Researcher: The binder covers a surface made of strand, neighbouring helices and loops on a bacterial hotdog fold thioesterase.

The target's sequence is MNPKTINEFLRQSMPSAGDMDITCTEVDANRAVVHWEYGPRWLRPGNYISGPLLMTMADTALYCAVFGNLDRIEPMAVTSELATHFLRPAVDSGVTATATLIEVTGRRAYGEVRMVLDTNQILVAHATGTYILPK

The starting design, a 75-residue minibinder, is DVDDELEKKIKELQSEGKKPLAVYKEDDGSLVYNFEDYKYFDYDEGMTMSKIELLIDGDIYSIFYASPNEEAEDQ

Structure prediction before any mutation:
Amino acid sequence: MNPKTINEFLRQSMPSAGDMDITCTEVDANRAVVHWEYGPRWLRPGNYISGPLLMTMADTALYCAVFGNLDRIEPMAVTSELATHFLRPAVDSGVTATATLIEVTGRRAYGEVRMVLDTNQILVAHATGTYILPK
Amino acid sequence: DVDDELEKKIKELQSEGKKPLAVYKEDDGSLVYNFEDYKYFDYDEGMTMSKIELLIDGDIYSIFYASPNEEAEDQ
Repeated sequence: MNPKTINEFLRQSMPSAGDMDITCTEVDANRAVVHWEYGPRWLRPGNYISGPLLMTMADTALYCAVFGNLDRIEPMAVTSELATHFLRPAVDSGVTATATLIEVTGRRAYGEVRMVLDTNQILVAHATGTYILPK
Repeated sequence: DVDDELEKKIKELQSEGKKPLAVYKEDDGSLVYNFEDYKYFDYDEGMTMSKIELLIDGDIYSIFYASPNEEAEDQ
């Protein structure tokens, strides 16, 4: 898998990631990186980066890591649970989300996502989640 | 039916102290239920934001909900 193929899929089939301009920048067998460029559309009052933007980044990053692990696009992989914890205020920066698969067994892929500000590398959000693959 | 299964899951989440936010149908992004404007959820809310997806009659539905943060002393 490579980021170009994944980004073509995200734009064609994942409206939320496309509308937010979230892009995959790296993908490996158990890891993926996605990036959001700072802009005004997804800020809450006070110019804080919104929780929904951060959660969508986490979901997208984990999904990309699953594709990397399978070495193919699997549109029918579904989230059994994704939980996003907001750790610090996110302000004035693009965001980089790095998903790491921790355990892949049977049809389950469990991973975590770290979200940092590009400008200072502060960890602003962390997520854990599981994708279930089709049989 | 689809509404019955979604409502059942929503009541289950509520009984667990979780706060449903919205439900979307994934194939077209259409909003099925809108419980609360979650556009501004972030660090200040003291909440964890979560998603689960259900496969009902061949369609995927995404349920977004919030949970109170656990007390930090247990980590």

Modeller: Every structure and binding effect discussed here is computed, not measured. Each variant is compared with the working design, the best so far.

Researcher: Does the Y40N, K51I variant retain, exceed or fall short of the starting design's binding?

Modeller: It is predicted to fall far short. The binder's loop residue Tyr40 lies against target Arg44 and Pro45, while Lys51, on its third strand, forms a salt bridge with target Asp59. The ring and the charge go together, and no reliable pose emerges to show which matters.

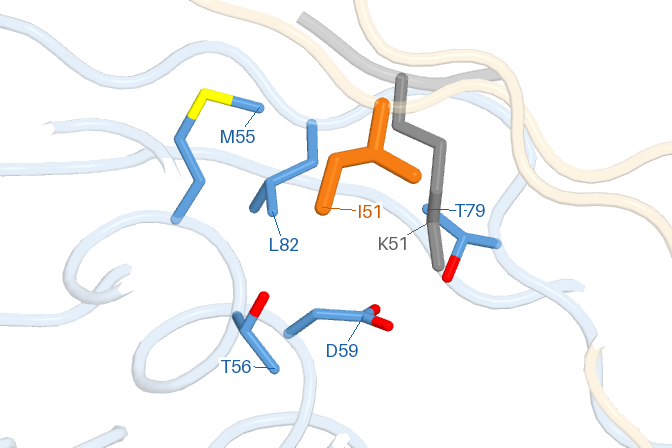
K51I is shown near target Met55, Asp59 and Leu82, with the old side chain gray, the new one orange and target residues blue. Throughout, dashed lines are the polar contacts of just the one model drawn; only those that persist from model to model count as bonds in the text.

Researcher: Would D42T with Y43V be a gain or a loss?

Modeller: A predicted loss. In the binder's loop, Asp42 pairs with target Arg44, and Tyr43 spreads across target Phe86, Leu87, Arg88 and Pro89. Valine is probably too small to cover that patch, though the variant's placement is uncertain.

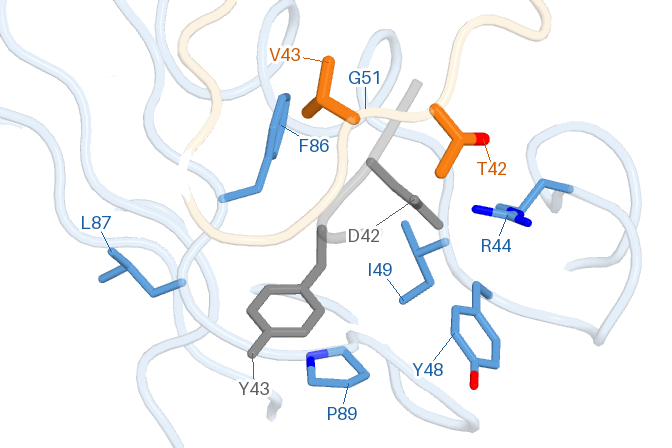
Y43V and D42T are laid onto the earlier pose, near target Arg44, Phe86 and Pro89.

Researcher: Is the M49F, K51R variant a tighter or a looser binder?

Modeller: Much looser, by prediction, with no dependable pose. Met49, on the binder's third strand, nestles among target Pro52, Met55 and Phe86, where a rigid ring may fit less well than a flexible chain. Keeping a positive charge at binder position 51 does not save the pair.

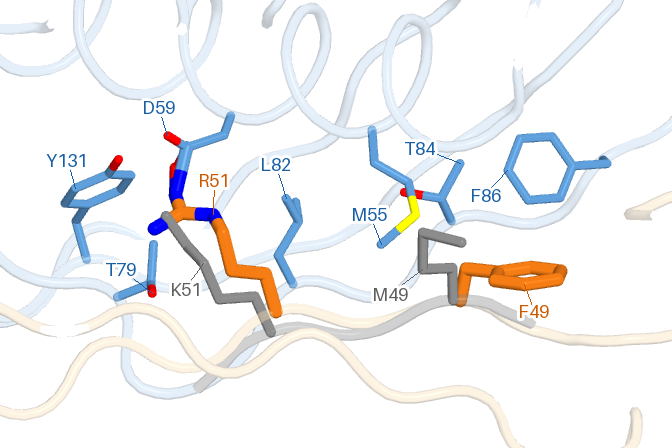
M49F and K51R are shown near target Met55, Asp59 and Phe86.

Researcher: Is binding gained or reduced with Y40R, S50A, K51F and E53S?

Modeller: Reduced, in the model. Besides altering Tyr40 and Lys51, this changes the binder's strand residues Ser50, which only grazes the target, and Glu53, which hydrogen-bonds to target Thr79. Without a trustworthy pose, the causes cannot be separated.

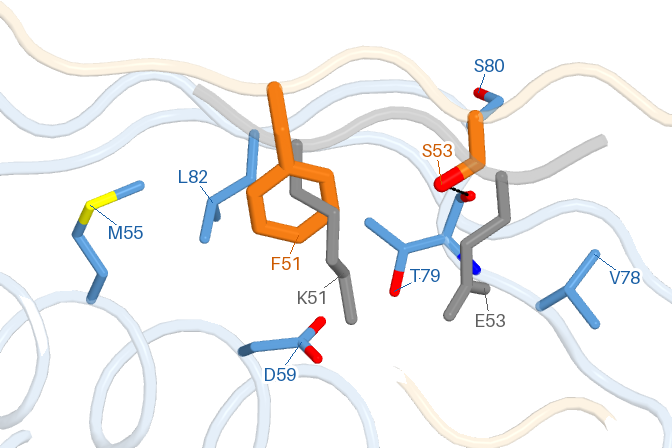
K51F and E53S are shown near target Met55, Asp59 and Thr79.

Researcher: Is it true that Y38V with D42V would leave binding unaffected?

Modeller: No, predicted binding drops, and the pose is unresolved. The binder's loop residue Tyr38 rests on target Pro52. Aromatic rings stack well on proline, so valine may be a poor substitute, although binder Asp42 is also gone.

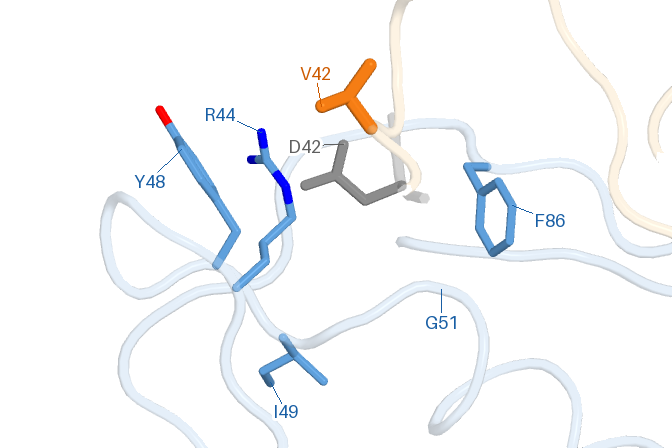
D42V is shown near target Arg44, Tyr48 and Phe86.

Researcher: How does M49F with E53L measure up to the working design?

Modeller: It falls far short in predicted binding, with no settled pose. Leucine cannot make the side-chain hydrogen bond from binder Glu53 to target Thr79. M49F now features in another large loss, which suggests its site suits methionine better.

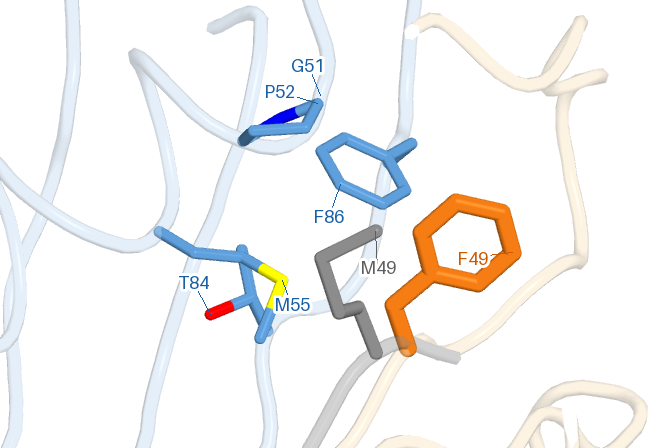
M49F is shown near target Pro52, Met55 and Phe86.

Researcher: Would Y38F, F41Y, D44W and Y65K be a gain or a loss?

Modeller: A large predicted loss. In the binder's loop, Phe41 makes a backbone hydrogen bond with target Gly51, and Asp44 pairs with target Arg44. Tyr65, on its fourth strand, skims target Glu81. The aromatic swaps are mild and tryptophan is drastic, but no firm pose points to a cause.

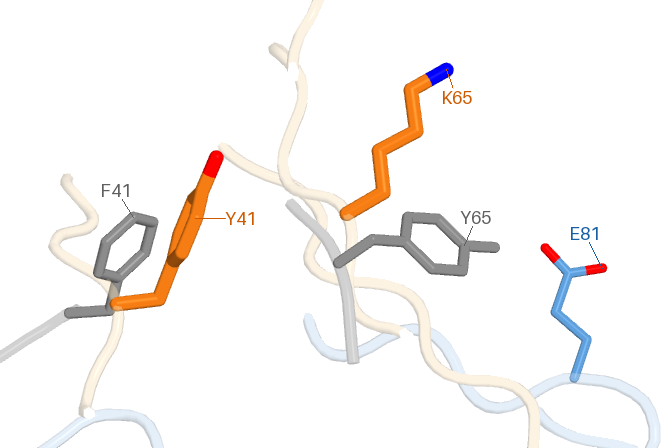
F41Y and Y65K are laid onto the earlier pose, with target Glu81 drawn.

Researcher: Do K39F, D42I, Y43M and Y65R make it tighter or looser?

Modeller: Far looser, as modelled, and not reliably placed. The binder's Lys39, in the loop, and Tyr65 are peripheral. The likelier costs lie at Asp42 and at Tyr43, whose flat ring over the target's Phe86 to Pro89 stretch is hard for methionine to imitate.

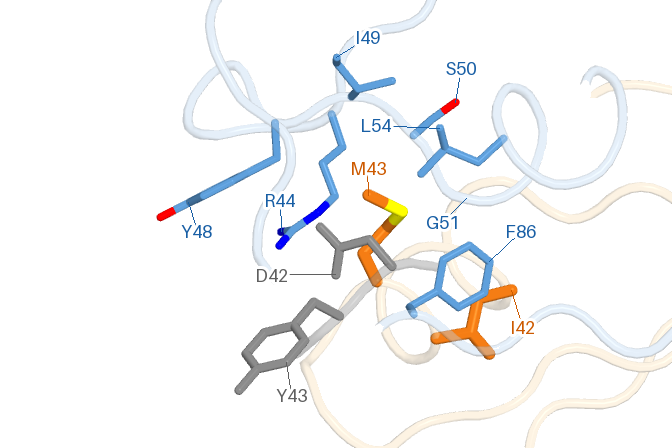
Y43M and D42I are shown near target Arg44, Tyr48 and Phe86.

Researcher: Is binding gained or reduced with F41M and K51E?

Modeller: Sharply reduced, the prediction says. The binder loses a loop ring, and its new glutamate would face target Asp59, turning attraction into repulsion. That remains an inference, since the pose is uncertain.

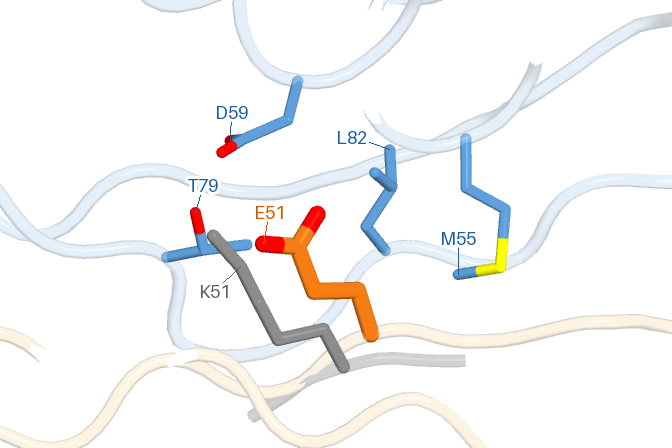
K51E is shown near target Met55, Asp59 and Thr79.

Researcher: Would K39Y, E45G, S50K and E53D leave binding unaffected?

Modeller: No, it is expected to drop. Binder Lys39 and Ser50 make only glancing contact, loop residue Glu45 makes none consistently, and aspartate keeps the charge of Glu53. The old contacts offer little explanation, and there is no credible new pose.

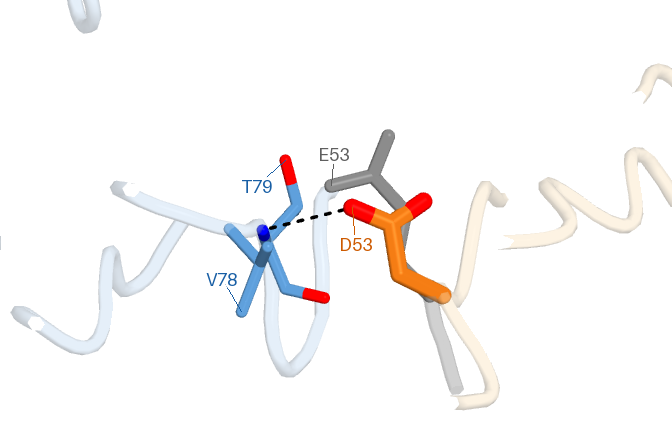
E53D is shown beside target Val78 and Thr79.

Researcher: Does Y40I with M47F retain, exceed or fall short of the working design's binding?

Modeller: It is computed to fall short, with an uncertain pose. Met47, on the binder's third strand, only brushes target Phe86. Isoleucine is hydrophobic but lacks the flat face that binder Tyr40 offers target Arg44 and Pro45, which may be the greater cost.

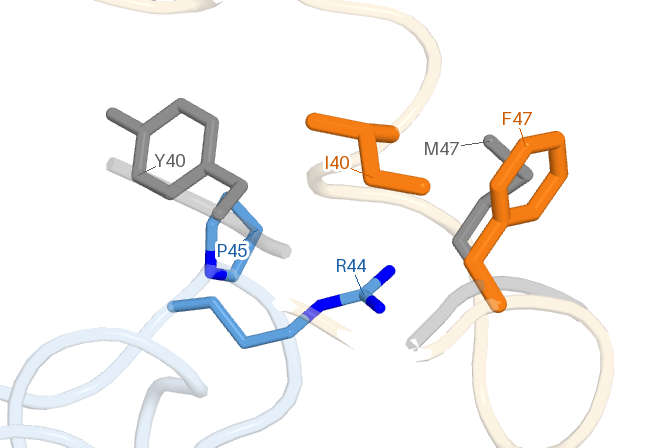
Y40I and M47F are laid onto the earlier pose, near target Arg44 and Pro45.

Researcher: Would D27H with D44E be a gain or a loss?

Modeller: A predicted gain, and this becomes the working design. The binder's loop residue Asp27 has no steady contact, whereas His27 leans on target Pro75 and hydrogen-bonds to the backbones of Ser13 and Pro75. Binder Glu44, longer than aspartate, trades the salt bridge for packing against target Arg44 and Tyr48, plus a hydrogen bond to Tyr48. Either replacement could be responsible.

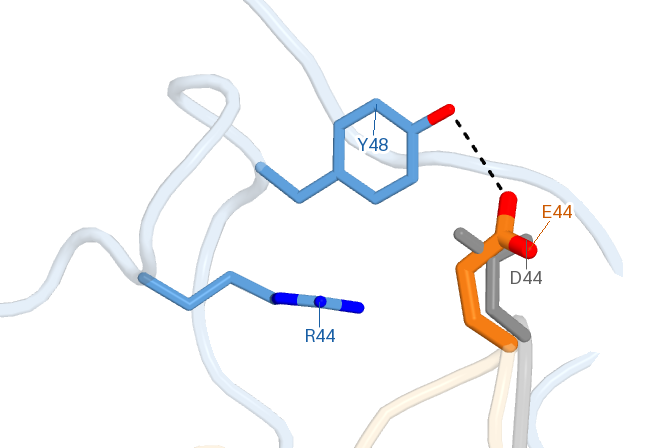
D44E is shown beside target Arg44 and Tyr48.

Researcher: Is the D28S, D42G, K51I, L55V variant tighter or looser?

Modeller: Tighter, by prediction, so all four are carried forward. Binder Ile51 gives up the salt bridge but lies against target Met55, Asp59 and Thr79, keeping the backbone bond to Leu82. Further along the binder's strand, Val55 meets target Met76 more fully than leucine does. In its loops, Ser28 stays marginal and Gly42 drops the pairing with target Arg44, while Tyr40 gains a backbone hydrogen bond to that arginine.

No replacement can take sole credit, but neither lost salt bridge appears essential. That casts more suspicion on Y40N in its earlier pairing with K51I.

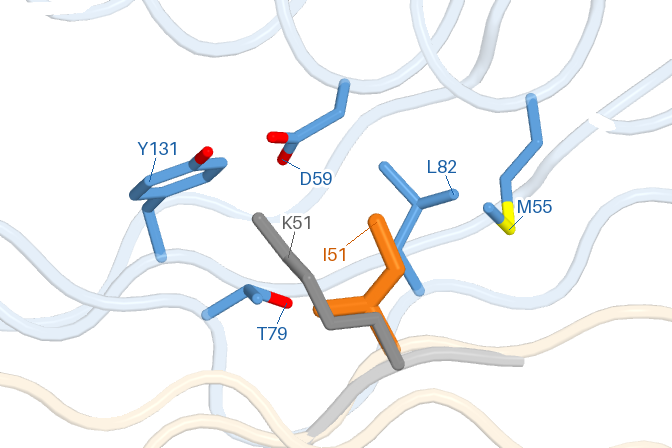
K51I is shown near target Met55, Asp59, Thr79 and Leu82.

Researcher: Is binding gained or reduced with Y40E and M49S?

Modeller: Predicted binding is greatly reduced, and no clear pose remains. Both replacements make broad packing side chains polar. Serine at binder position 49 probably leaves a gap among target Pro52, Met55 and Phe86.

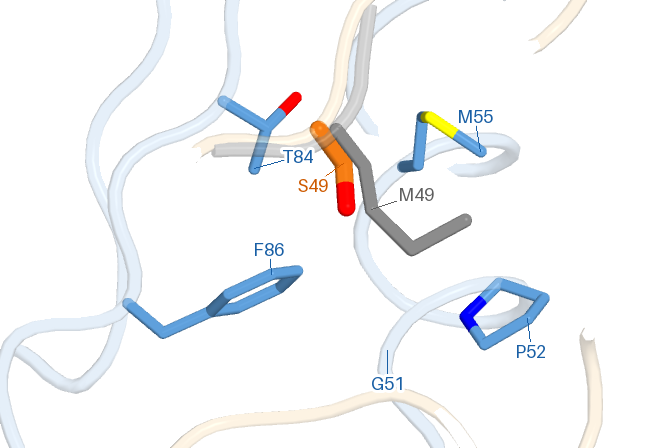
M49S is shown near target Pro52, Met55 and Phe86.

Researcher: Is it true that Y40L, M49F, I52S and E53L would leave binding unaffected?

Modeller: No, modelled binding drops steeply and the pose changes. Binder Leu40 has no lasting contact, and the third strand slips along the target. Binder position 49 takes its backbone bond from target Thr84 to Phe86, position 52 moves from Ser80 to Ala83, and position 53 from Thr79 to Leu82. Since backbone bonds can form in other alignments, side chains probably choose the register.

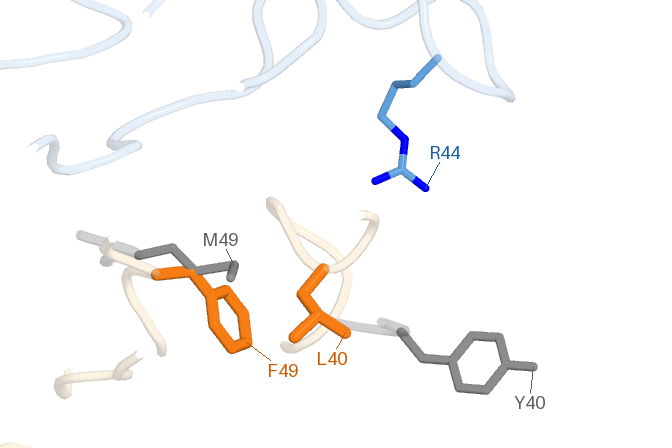
M49F and Y40L are shown with target Arg44, the old binder laid onto the new pose.

Researcher: Does F41M with Y43D match the working design's binding?

Modeller: It falls far short in the prediction. Binder Asp43 gains a salt bridge with target Arg44 and still touches Phe86, but abandons Leu87, Arg88 and Pro89. Binder Met41 lacks the backbone bond to target Gly51, and binder Tyr40 and Glu45 lose their bonds to Arg44. The new charge pair seems poor compensation for a disturbed loop.

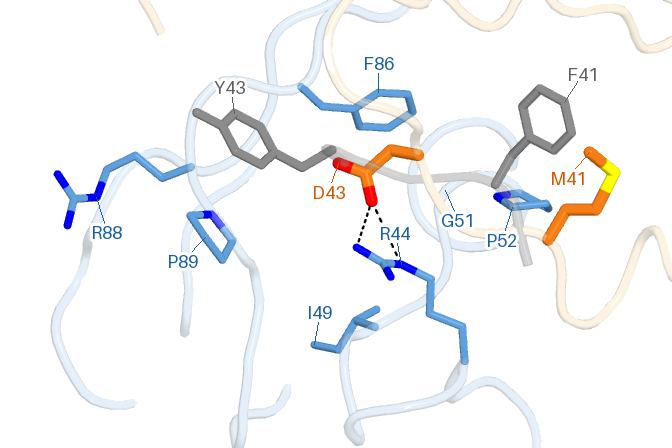
Y43D and F41M are shown near target Arg44, Gly51, Phe86 and Pro89.

Researcher: Would E26K with E53D be a gain or a loss?

Modeller: A predicted gain, and both join the working design. The binder's loop residue Glu26 only grazes target Met14, but Lys26 forms a salt bridge with target Asp59, lies along Tyr63 and hydrogen-bonds to Tyr131. Binder His27 now engages Tyr63 too. The shorter binder Asp53 keeps its hold on target Val78 and Thr79 without bringing its charge close to Asp59, as Glu53 does. Both replacements plausibly suit that acidic spot, though E53D also features in an earlier loss.

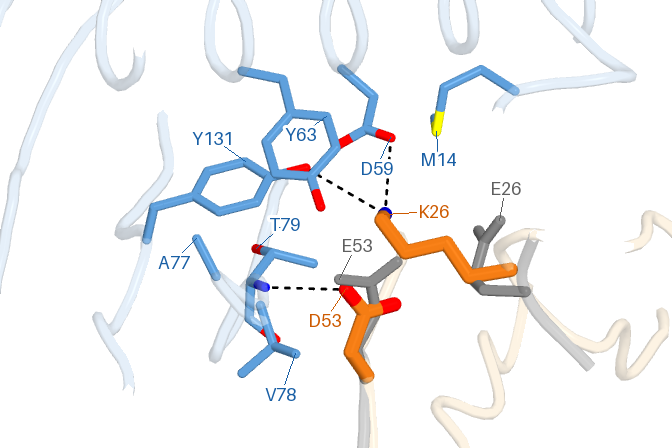
E53D and E26K are shown near target Asp59, Tyr63, Thr79 and Tyr131.

Researcher: Do F41W and G42N make it tighter or looser?

Modeller: Looser, as computed. Binder Trp41 only skims target Gly51, without the backbone hydrogen bond of Phe41, and binder Asn42 adds no firm contact. Extra bulk may shift the loop.

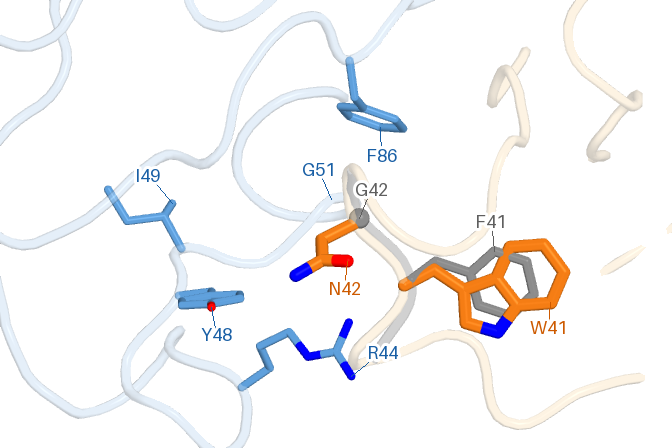
F41W and G42N are shown near target Arg44, Gly51 and Phe86.

Researcher: Which design is best overall?

Modeller: The one carrying E26K, D27H, D28S, D42G, D44E, K51I, E53D and L55V. It is predicted to bind far better than the start, with a confidently modelled interface.

Its sequence is DVDDELEKKIKELQSEGKKPLAVYKKHSGSLVYNFEDYKYFGYEEGMTMSIIDLVIDGDIYSIFYASPNEEAEDQ

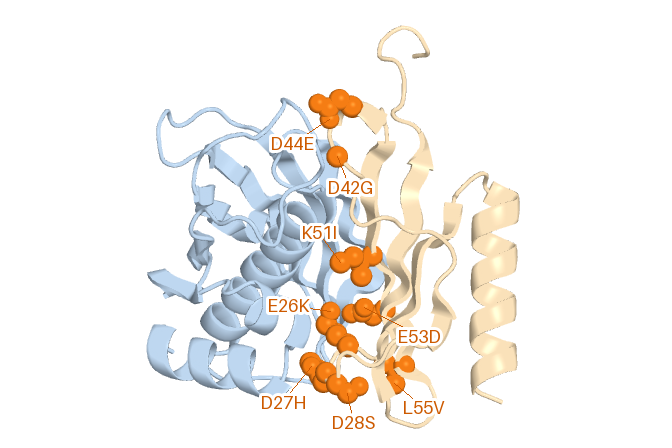
The final complex has the target in pale blue, the binder in pale orange and side chains that differ from the start as orange spheres.

Researcher: What does this target want from a binder?

Modeller: The predictions favor a strand that pairs with the target's backbone at Thr79, Leu82 and Thr84. Along it, the binder does best with flexible methionine at 49, isoleucine at 51, a short acid at 53 and valine at 55. Binder Ile60 and Phe64 add hydrophobic cover over target Met76, Val78 and Met55.

They also favor keeping the binder's aromatic loop: Tyr38 on target Pro52, Tyr40 on Arg44 and Pro45, Phe41 by Gly51, and Tyr43 across Phe86 to Pro89, with glycine accepted at binder position 42. In the other loop, binder Lys26 complements target Asp59, and His27 bonds to nearby backbone and to Tyr63.

They disfavor replacing those aromatics or binder Met49, placing negative charge close to target Asp59, and trading broad packing for a salt bridge. Because every variant combines replacements, each preference is an inference.